Side-chain swaps in a nanobody against a Sediminimonas HPt domain protein

The nanobody covered a helical surface of an HPt domain-containing protein from Sediminimonas, where acidic side chains lay among hydrophobic ones. All structures and effects on binding were computed with a model, and none was measured. Residues are numbered sequentially along each chain, without antibody numbering.

Target: MVQKKPDITAEQDAILERALAPVRARFIEAIEGHILSFEALRREARNGHSSKESLKEIGQLAHKIAGIAGSVGYEEIGEAASTVERRVLECEASALDDGDRLASVDEVLEPLLELLEMKLDD

Starting nanobody: QVQLQESGGGVVGPGGSLRLACAFSGRGSGKYNYAWFRQTPGEERDFVAAISRIRGRASYGDFVEGRFTITRDNAKNTVNLQMNFLKPEDTADYYCAAAKRKGGGWEPLYWGQGTQVTVSS

Folding the sequences together gives this model.
Amino acid sequence: MVQKKPDITAEQDAILERALAPVRARFIEAIEGHILSFEALRREARNGHSSKESLKEIGQLAHKIAGIAGSVGYEEIGEAASTVERRVLECEASALDDGDRLASVDEVLEPLLELLEMKLDD
Amino acid sequence: QVQLQESGGGVVGPGGSLRLACAFSGRGSGKYNYAWFRQTPGEERDFVAAISRIRGRASYGDFVEGRFTITRDNAKNTVNLQMNFLKPEDTADYYCAAAKRKGGGWEPLYWGQGTQVTVSS
Repeated sequence: MVQKKPDITAEQDAILERALAPVRARFIEAIEGHILSFEALRREARNGHSSKESLKEIGQLAHKIAGIAGSVGYEEIGEAASTVERRVLECEASALDDGDRLASVDEVLEPLLELLEMKLDD
Repeated sequence: QVQLQESGGGVVGPGGSLRLACAFSGRGSGKYNYAWFRQTPGEERDFVAAISRIRGRASYGDFVEGRFTITRDNAKNTVNLQMNFLKPEDTADYYCAAAKRKGGGWEPLYWGQGTQVTVSS
């Protein structure tokens, strides 16, 4: 039996998966904490104390999630997180009052939270 | 082995109220979402309400029309369904279920025995 040299593409894929698997695992482990952080920040924004700061923190957390999710193969989560970040930035530049800003951010935050919850149940 | 025990069913008149309770126990029981379904004879079980594990977010079947409220008490390991403004059409066996999210819906994995709700004059 002739032993063939491994396919270079298959070897490269295996090396990449070994590097990404720990990052993916840590991302999954962090999901519950992300959900709880989003919920706490949304609650603080609703209470009216530091509402603008809470929405900014929502955008910062969404930015972090977006930066990781796509690289570990969770493209839908990454796109939803990017949409949250963009909406926060748009609301920061707007003349909307705090209630309307929160409602606008909630519109895109809920889809992200649903995707995160679904990933936890996988 | 998740174990579910329902209570609170009974007979009320139209417009009345009932509060169903579901006590959950067993290994891993706290890590599920919980839902209520109902069934009339000869029909499939209809989704009534669910509450998610992490966020405590409630969702309801369309026929609920704001009349029911689902809550979860993790300290007591219970899920409750407050049912107000009951109609004869709400007459059914009500089942508690431990569930997972799947495809935008709820996949029941464990069921209670059910509790009968009868709305009649």

On the target, the site comprised hydrophobic Ile35, Leu36, Leu113, Met118 and Leu120, acidic Glu32, Glu39, Glu110, Glu114, Glu117 and Asp121, and basic Arg42. The binder met it with Asn33 in CDR1, Ser52, Arg53, Ile54, Arg55 and Arg57 in CDR2, and Arg101 in CDR3. Each round altered the running best, initially the starting nanobody.

The first round, R55F in CDR2, was predicted to destabilize the complex severely. Arg55 had lain against the target's Ile35 and Leu113 and formed salt bridges with Glu39, Glu110, Glu114 and Glu117, although it also sat near the like-charged Arg42. The phenylalanine variant could not be placed reliably, perhaps because a rigid ring fitted poorly where a flexible chain had been.

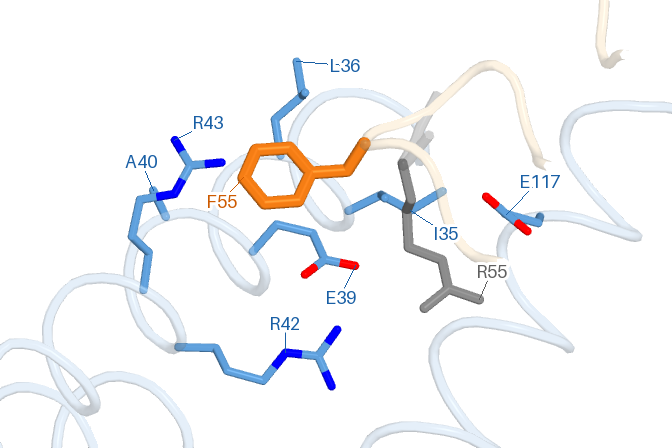
R55F near target Ile35, Glu39, Arg42 and Glu117, with the old side chain gray, the new one orange and target residues blue. Throughout, dashed lines are the polar contacts of just the one model drawn; a bond that most other predictions lack is treated as absent in the text.

Combining S52T, I54L, R55G and R57S in CDR2 was predicted to destabilize the complex. The nanobody shifted to another pose, with Thr52 and Ser57 against the target's Glu39. The salt bridges from binder positions 55 and 57 and the hydrogen bond from position 52 were gone, but no single swap could be blamed.

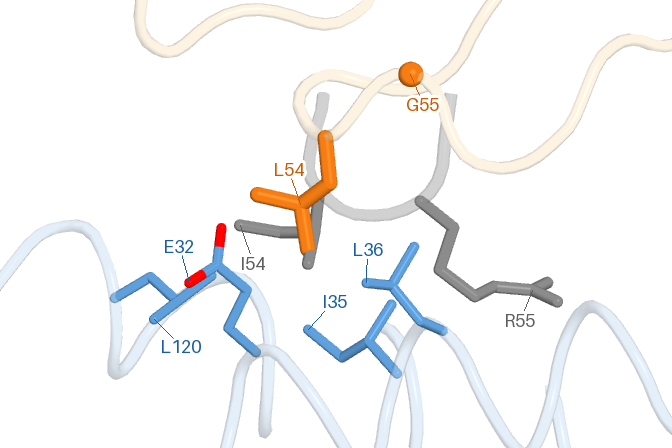
R55G and I54L with target Glu32, Ile35, Leu36 and Leu120, the old binder overlaid on the new pose.

The next round made Y34I in CDR1 with S52T, R53Y and I54L in CDR2, and the prediction was a more stable complex. Thr52 kept the hydrogen bond to the target's Glu117 and also nestled against it, while Leu54 added Leu36 to its contacts. Tyr53 traded a salt bridge with Glu32 for packing against Leu120, and the binder's Lys31 paired with Glu32 instead. Arg57 lost its bridge to Glu110, and position 34 had no lasting contact before or after. Broader hydrophobic contact may explain the gain, and all four swaps entered the running best.

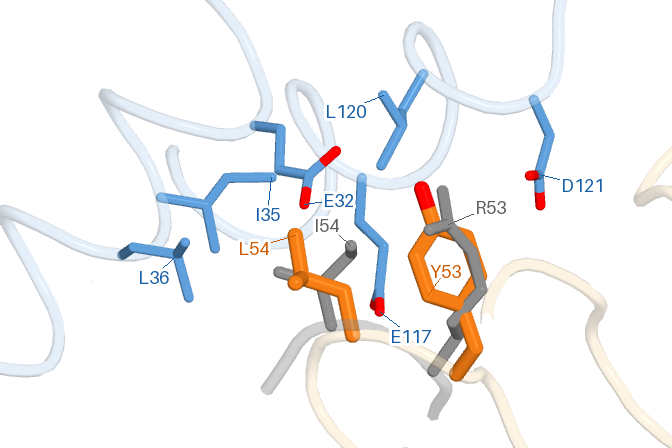
I54L and R53Y beside target Glu32, Ile35, Leu36 and Leu120.

Y53W was predicted to stabilize the complex further and was carried forward. Tyrosine had rested on the target's Leu120, whereas tryptophan reached Glu32 as well. The larger ring probably covered more of the surface.

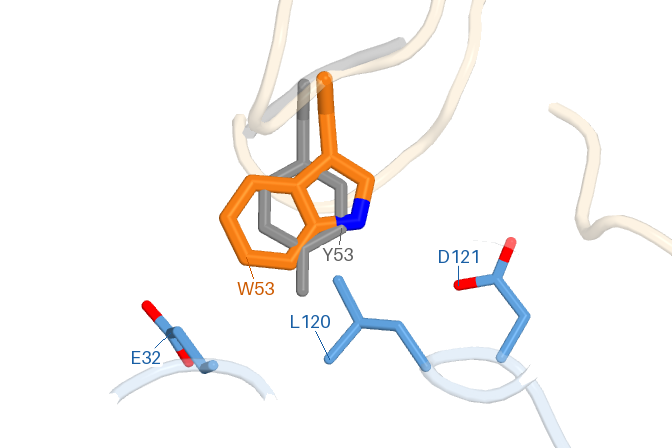
Y53W beside target Glu32, Leu120 and Asp121.

With K31N in CDR1, the model predicted strong destabilization. Lys31 had formed a salt bridge with the target's Glu32, which the shorter, neutral asparagine did not engage. Arg57 regained its bridge to Glu110, but this apparently did not compensate.

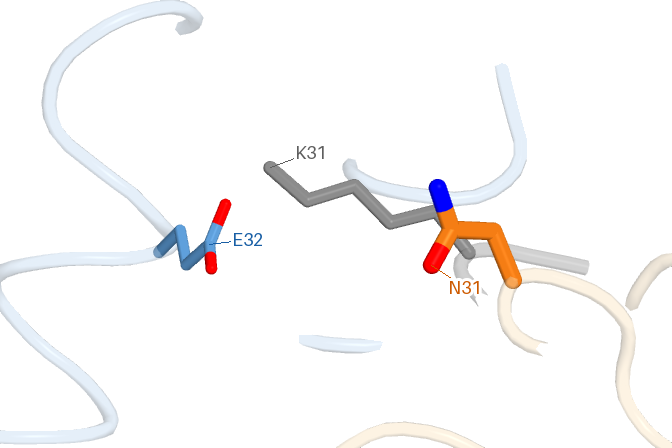
K31N and target Glu32.

K31L and N33L in CDR1, together with T52V and R57K in CDR2, were predicted to destabilize the complex greatly. No dependable pose emerged. The set removed the polar groups that had paired with the target's Glu32, Asp121 and Glu117, which may have left those carboxylates facing hydrocarbon. Individual contributions could not be separated.

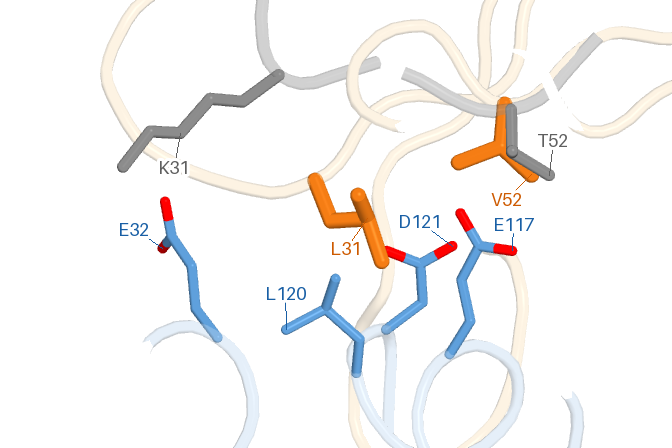
K31L and T52V on the earlier design's pose, with target Glu32, Glu117, Leu120 and Asp121.

S29A in CDR1 left the predicted stability essentially unchanged. Neither serine nor alanine made lasting contact with the target, and the running best kept Ser29.

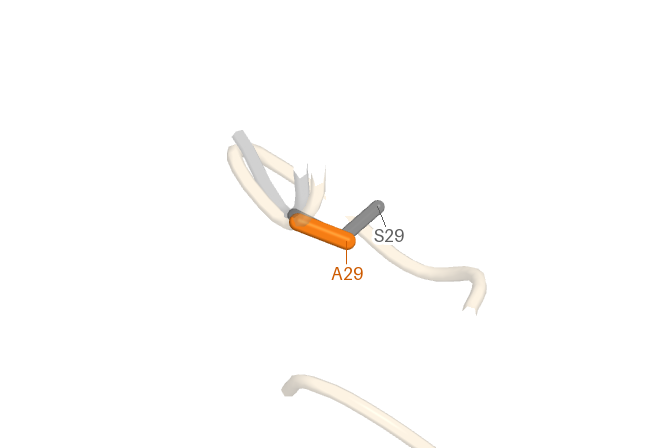
S29A, with no target residue near enough to be drawn.

A round joining W53F, L54T and R55Q in CDR2 with R101Y in CDR3 was predicted to destabilize the complex sharply. The variant's placement was uncertain. It shrank the side chains covering the target's Ile35, Leu36 and Leu120 and removed arginines that had paired with glutamates, and any of these changes could have contributed.

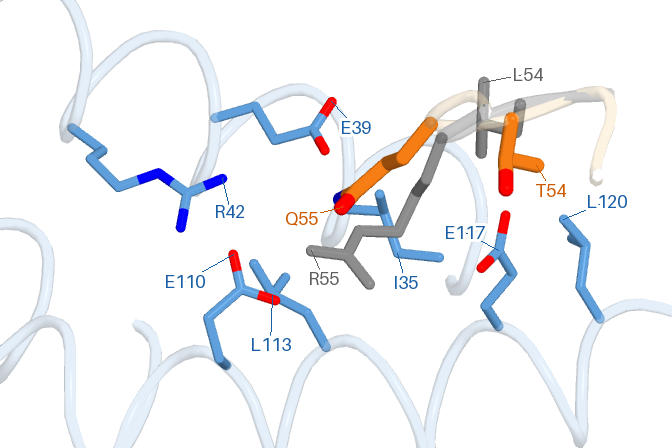
R55Q and L54T on the earlier design's pose, with target Ile35, Glu39, Glu117 and Leu120.

L54N alone also brought a large predicted destabilization. Leu54 had sat among the target's Glu32, Ile35, Leu36 and Leu120, and the model found no convincing arrangement with asparagine. Because the two side chains are similar in size, the likely cost was a polar amide on a largely hydrophobic patch.

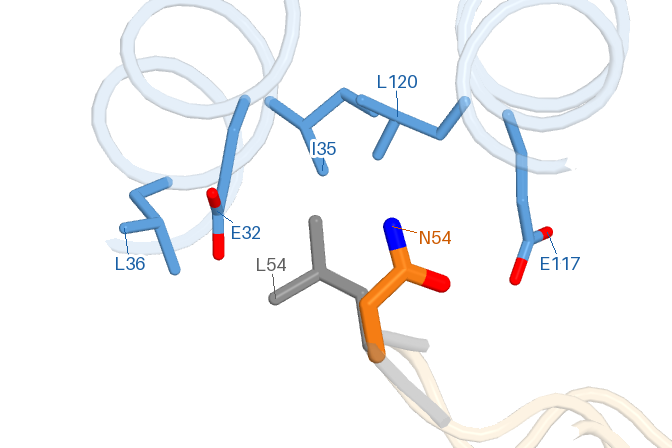
L54N among target Glu32, Ile35, Leu36 and Leu120.

At the same position, L54V was predicted to destabilize the complex, though less drastically. Valine still touched the target's Ile35 and Leu120 and picked up Glu117, but no longer reached Glu32 or Leu36. The position therefore seemed to need leucine's length as well as its hydrophobicity.

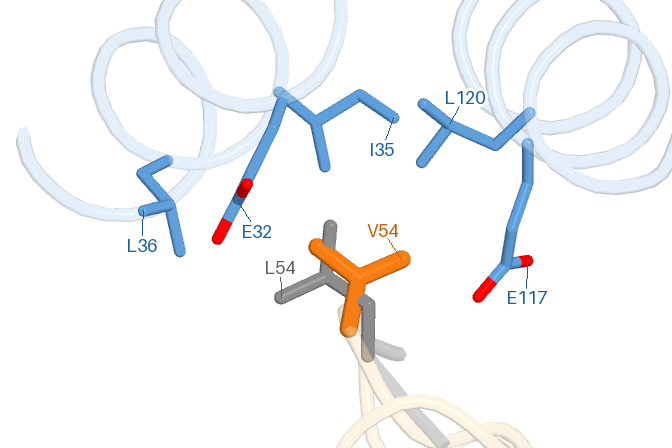
L54V among target Ile35, Leu36, Glu117 and Leu120.

Pairing W53K in CDR2 with R101Q, K102R and G105S in CDR3 was predicted to destabilize the complex heavily. Lys53 formed a salt bridge with the target's Asp121 but gave up tryptophan's packing against Glu32 and Leu120. Gln101 stayed on Met118 without arginine's bridge to Glu114, and the binder's Lys31 lost Glu32. Positions 102 and 105 remained out of steady contact. Losing the ring was a plausible cause, though it was not tested alone.

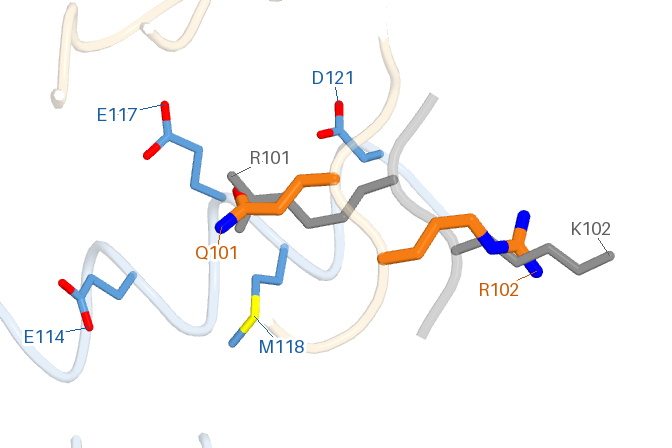
R101Q and K102R with target Glu114, Glu117, Met118 and Asp121.

For R55Y, the prediction was a greatly destabilized complex. As with phenylalanine, no trustworthy pose replaced arginine's contacts with the target's Ile35, Leu113 and surrounding glutamates. The added hydroxyl did not help, which suggested that an aromatic ring was unsuitable here.

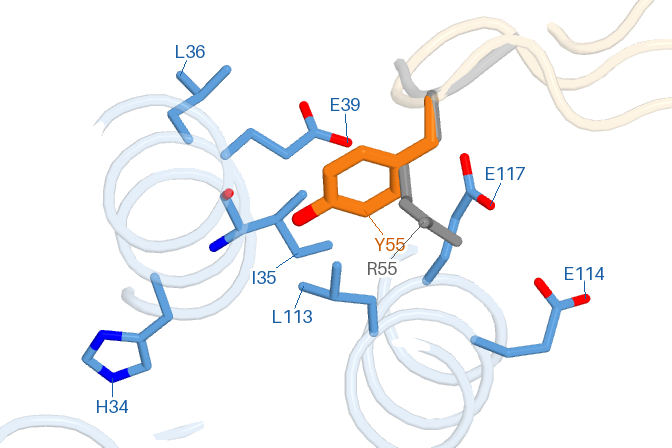
R55Y on the earlier design's pose, with target Ile35, Glu39, Leu113 and Glu117.

T52V by itself was predicted to destabilize the complex. Valine resembles threonine in shape but lacks the hydroxyl that had hydrogen-bonded to the target's Glu117, and it only grazed that residue. The binder's Leu54 also lost Leu120, and Arg55 lost its backbone hydrogen bond to Glu117, although Arg57 gained bridges to Glu110 and Glu114. The hydroxyl may have helped seat the whole loop.

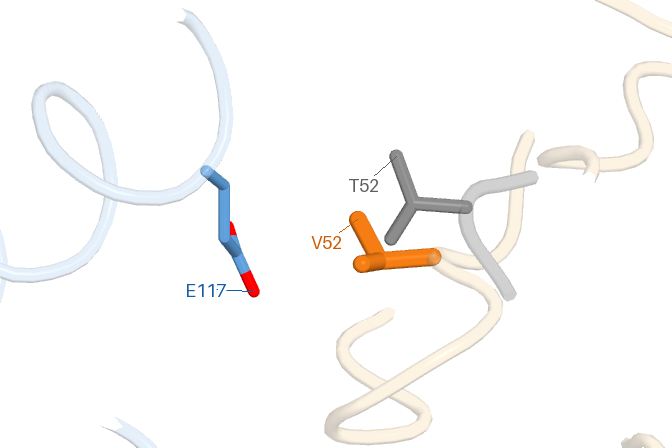
T52V and target Glu117.

Y32K in CDR1 with R101N and G104S in CDR3 was predicted to stabilize the complex, and all three swaps joined the running best. Asn101 kept contact with the target's Met118 but gave up arginine's bridge to Glu114 and its contacts with Asp121, while Arg57 recovered its bridge to Glu110. Binder positions 32 and 104 had no persistent contact before or after. The contacts did not clearly account for the gain.

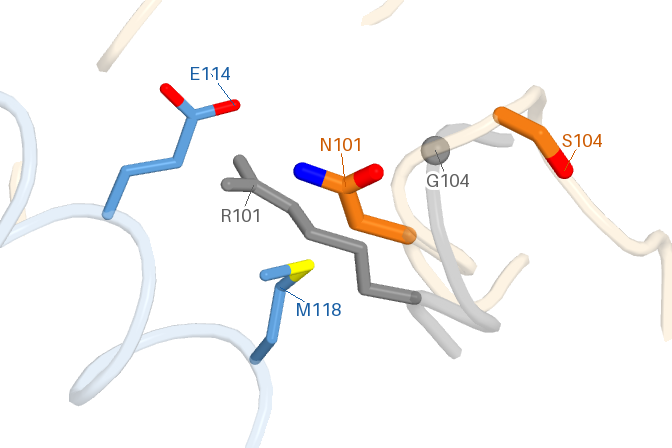
R101N and G104S with target Glu114 and Met118, the old binder overlaid on the new pose.

R55I was predicted to stabilize the complex and was retained. Isoleucine lay against the target's Ile35, Glu39 and Leu113, shedding arginine's salt bridges along with its proximity to Arg42. The binder's Arg57 took up a bridge to Glu117 and settled against Leu113 and Glu114. A compact aliphatic group apparently fitted where rings had not, so charge was dispensable at position 55 in this background. Trp53 and Lys31 both lost contact with the target's Glu32, suggesting that the Lys31 bridge was not always required either.

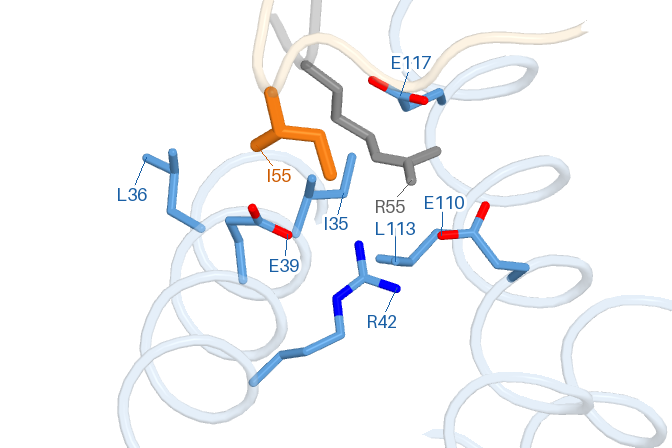
R55I among target Ile35, Glu39, Arg42 and Leu113.

This design was the overall best, carrying Y32K, Y34I, S52T, R53W, I54L, R55I, R101N and G104S relative to the start. Its interface was modelled with confidence, and its complex was predicted to be far more stable than the starting one.

Final nanobody: QVQLQESGGGVVGPGGSLRLACAFSGRGSGKKNIAWFRQTPGEERDFVAAITWLIGRASYGDFVEGRFTITRDNAKNTVNLQMNFLKPEDTADYYCAAAKNKGSGWEPLYWGQGTQVTVSS

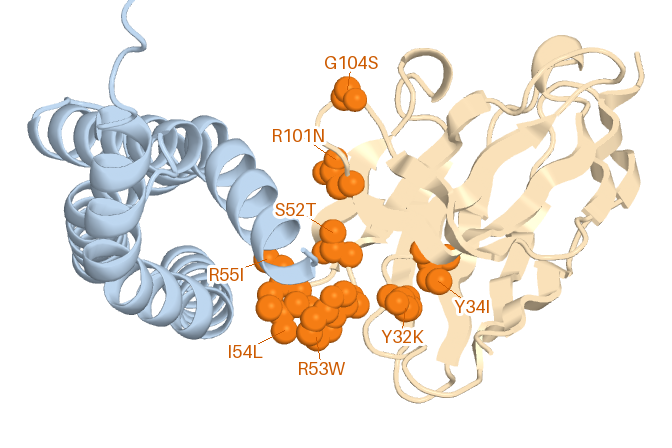
The final complex, with the target pale blue, the binder pale orange and side chains that differ from the start as orange spheres.

Overall, the predictions favored a hydrophobic CDR2 core with polar partners around it. Binder position 53 did best with tryptophan against the target's Leu120, position 54 with leucine across Ile35, Leu36 and Leu120, and position 55 with isoleucine against Ile35 and Leu113. Position 52 favored a hydroxyl for Glu117. In the final model, the binder's Arg57 paired with Glu110 and Glu117, Asn33 and Trp53 hydrogen-bonded to Asp121, and Asn101 hydrogen-bonded to Glu114 while resting on Met118. The predictions argued against aromatic rings at binder position 55, polar or shorter side chains at 54, valine at 52 and, at least while Lys31 paired with Glu32, asparagine at 31. Despite the acidic surface, additional salt bridges did not reliably improve predicted stability.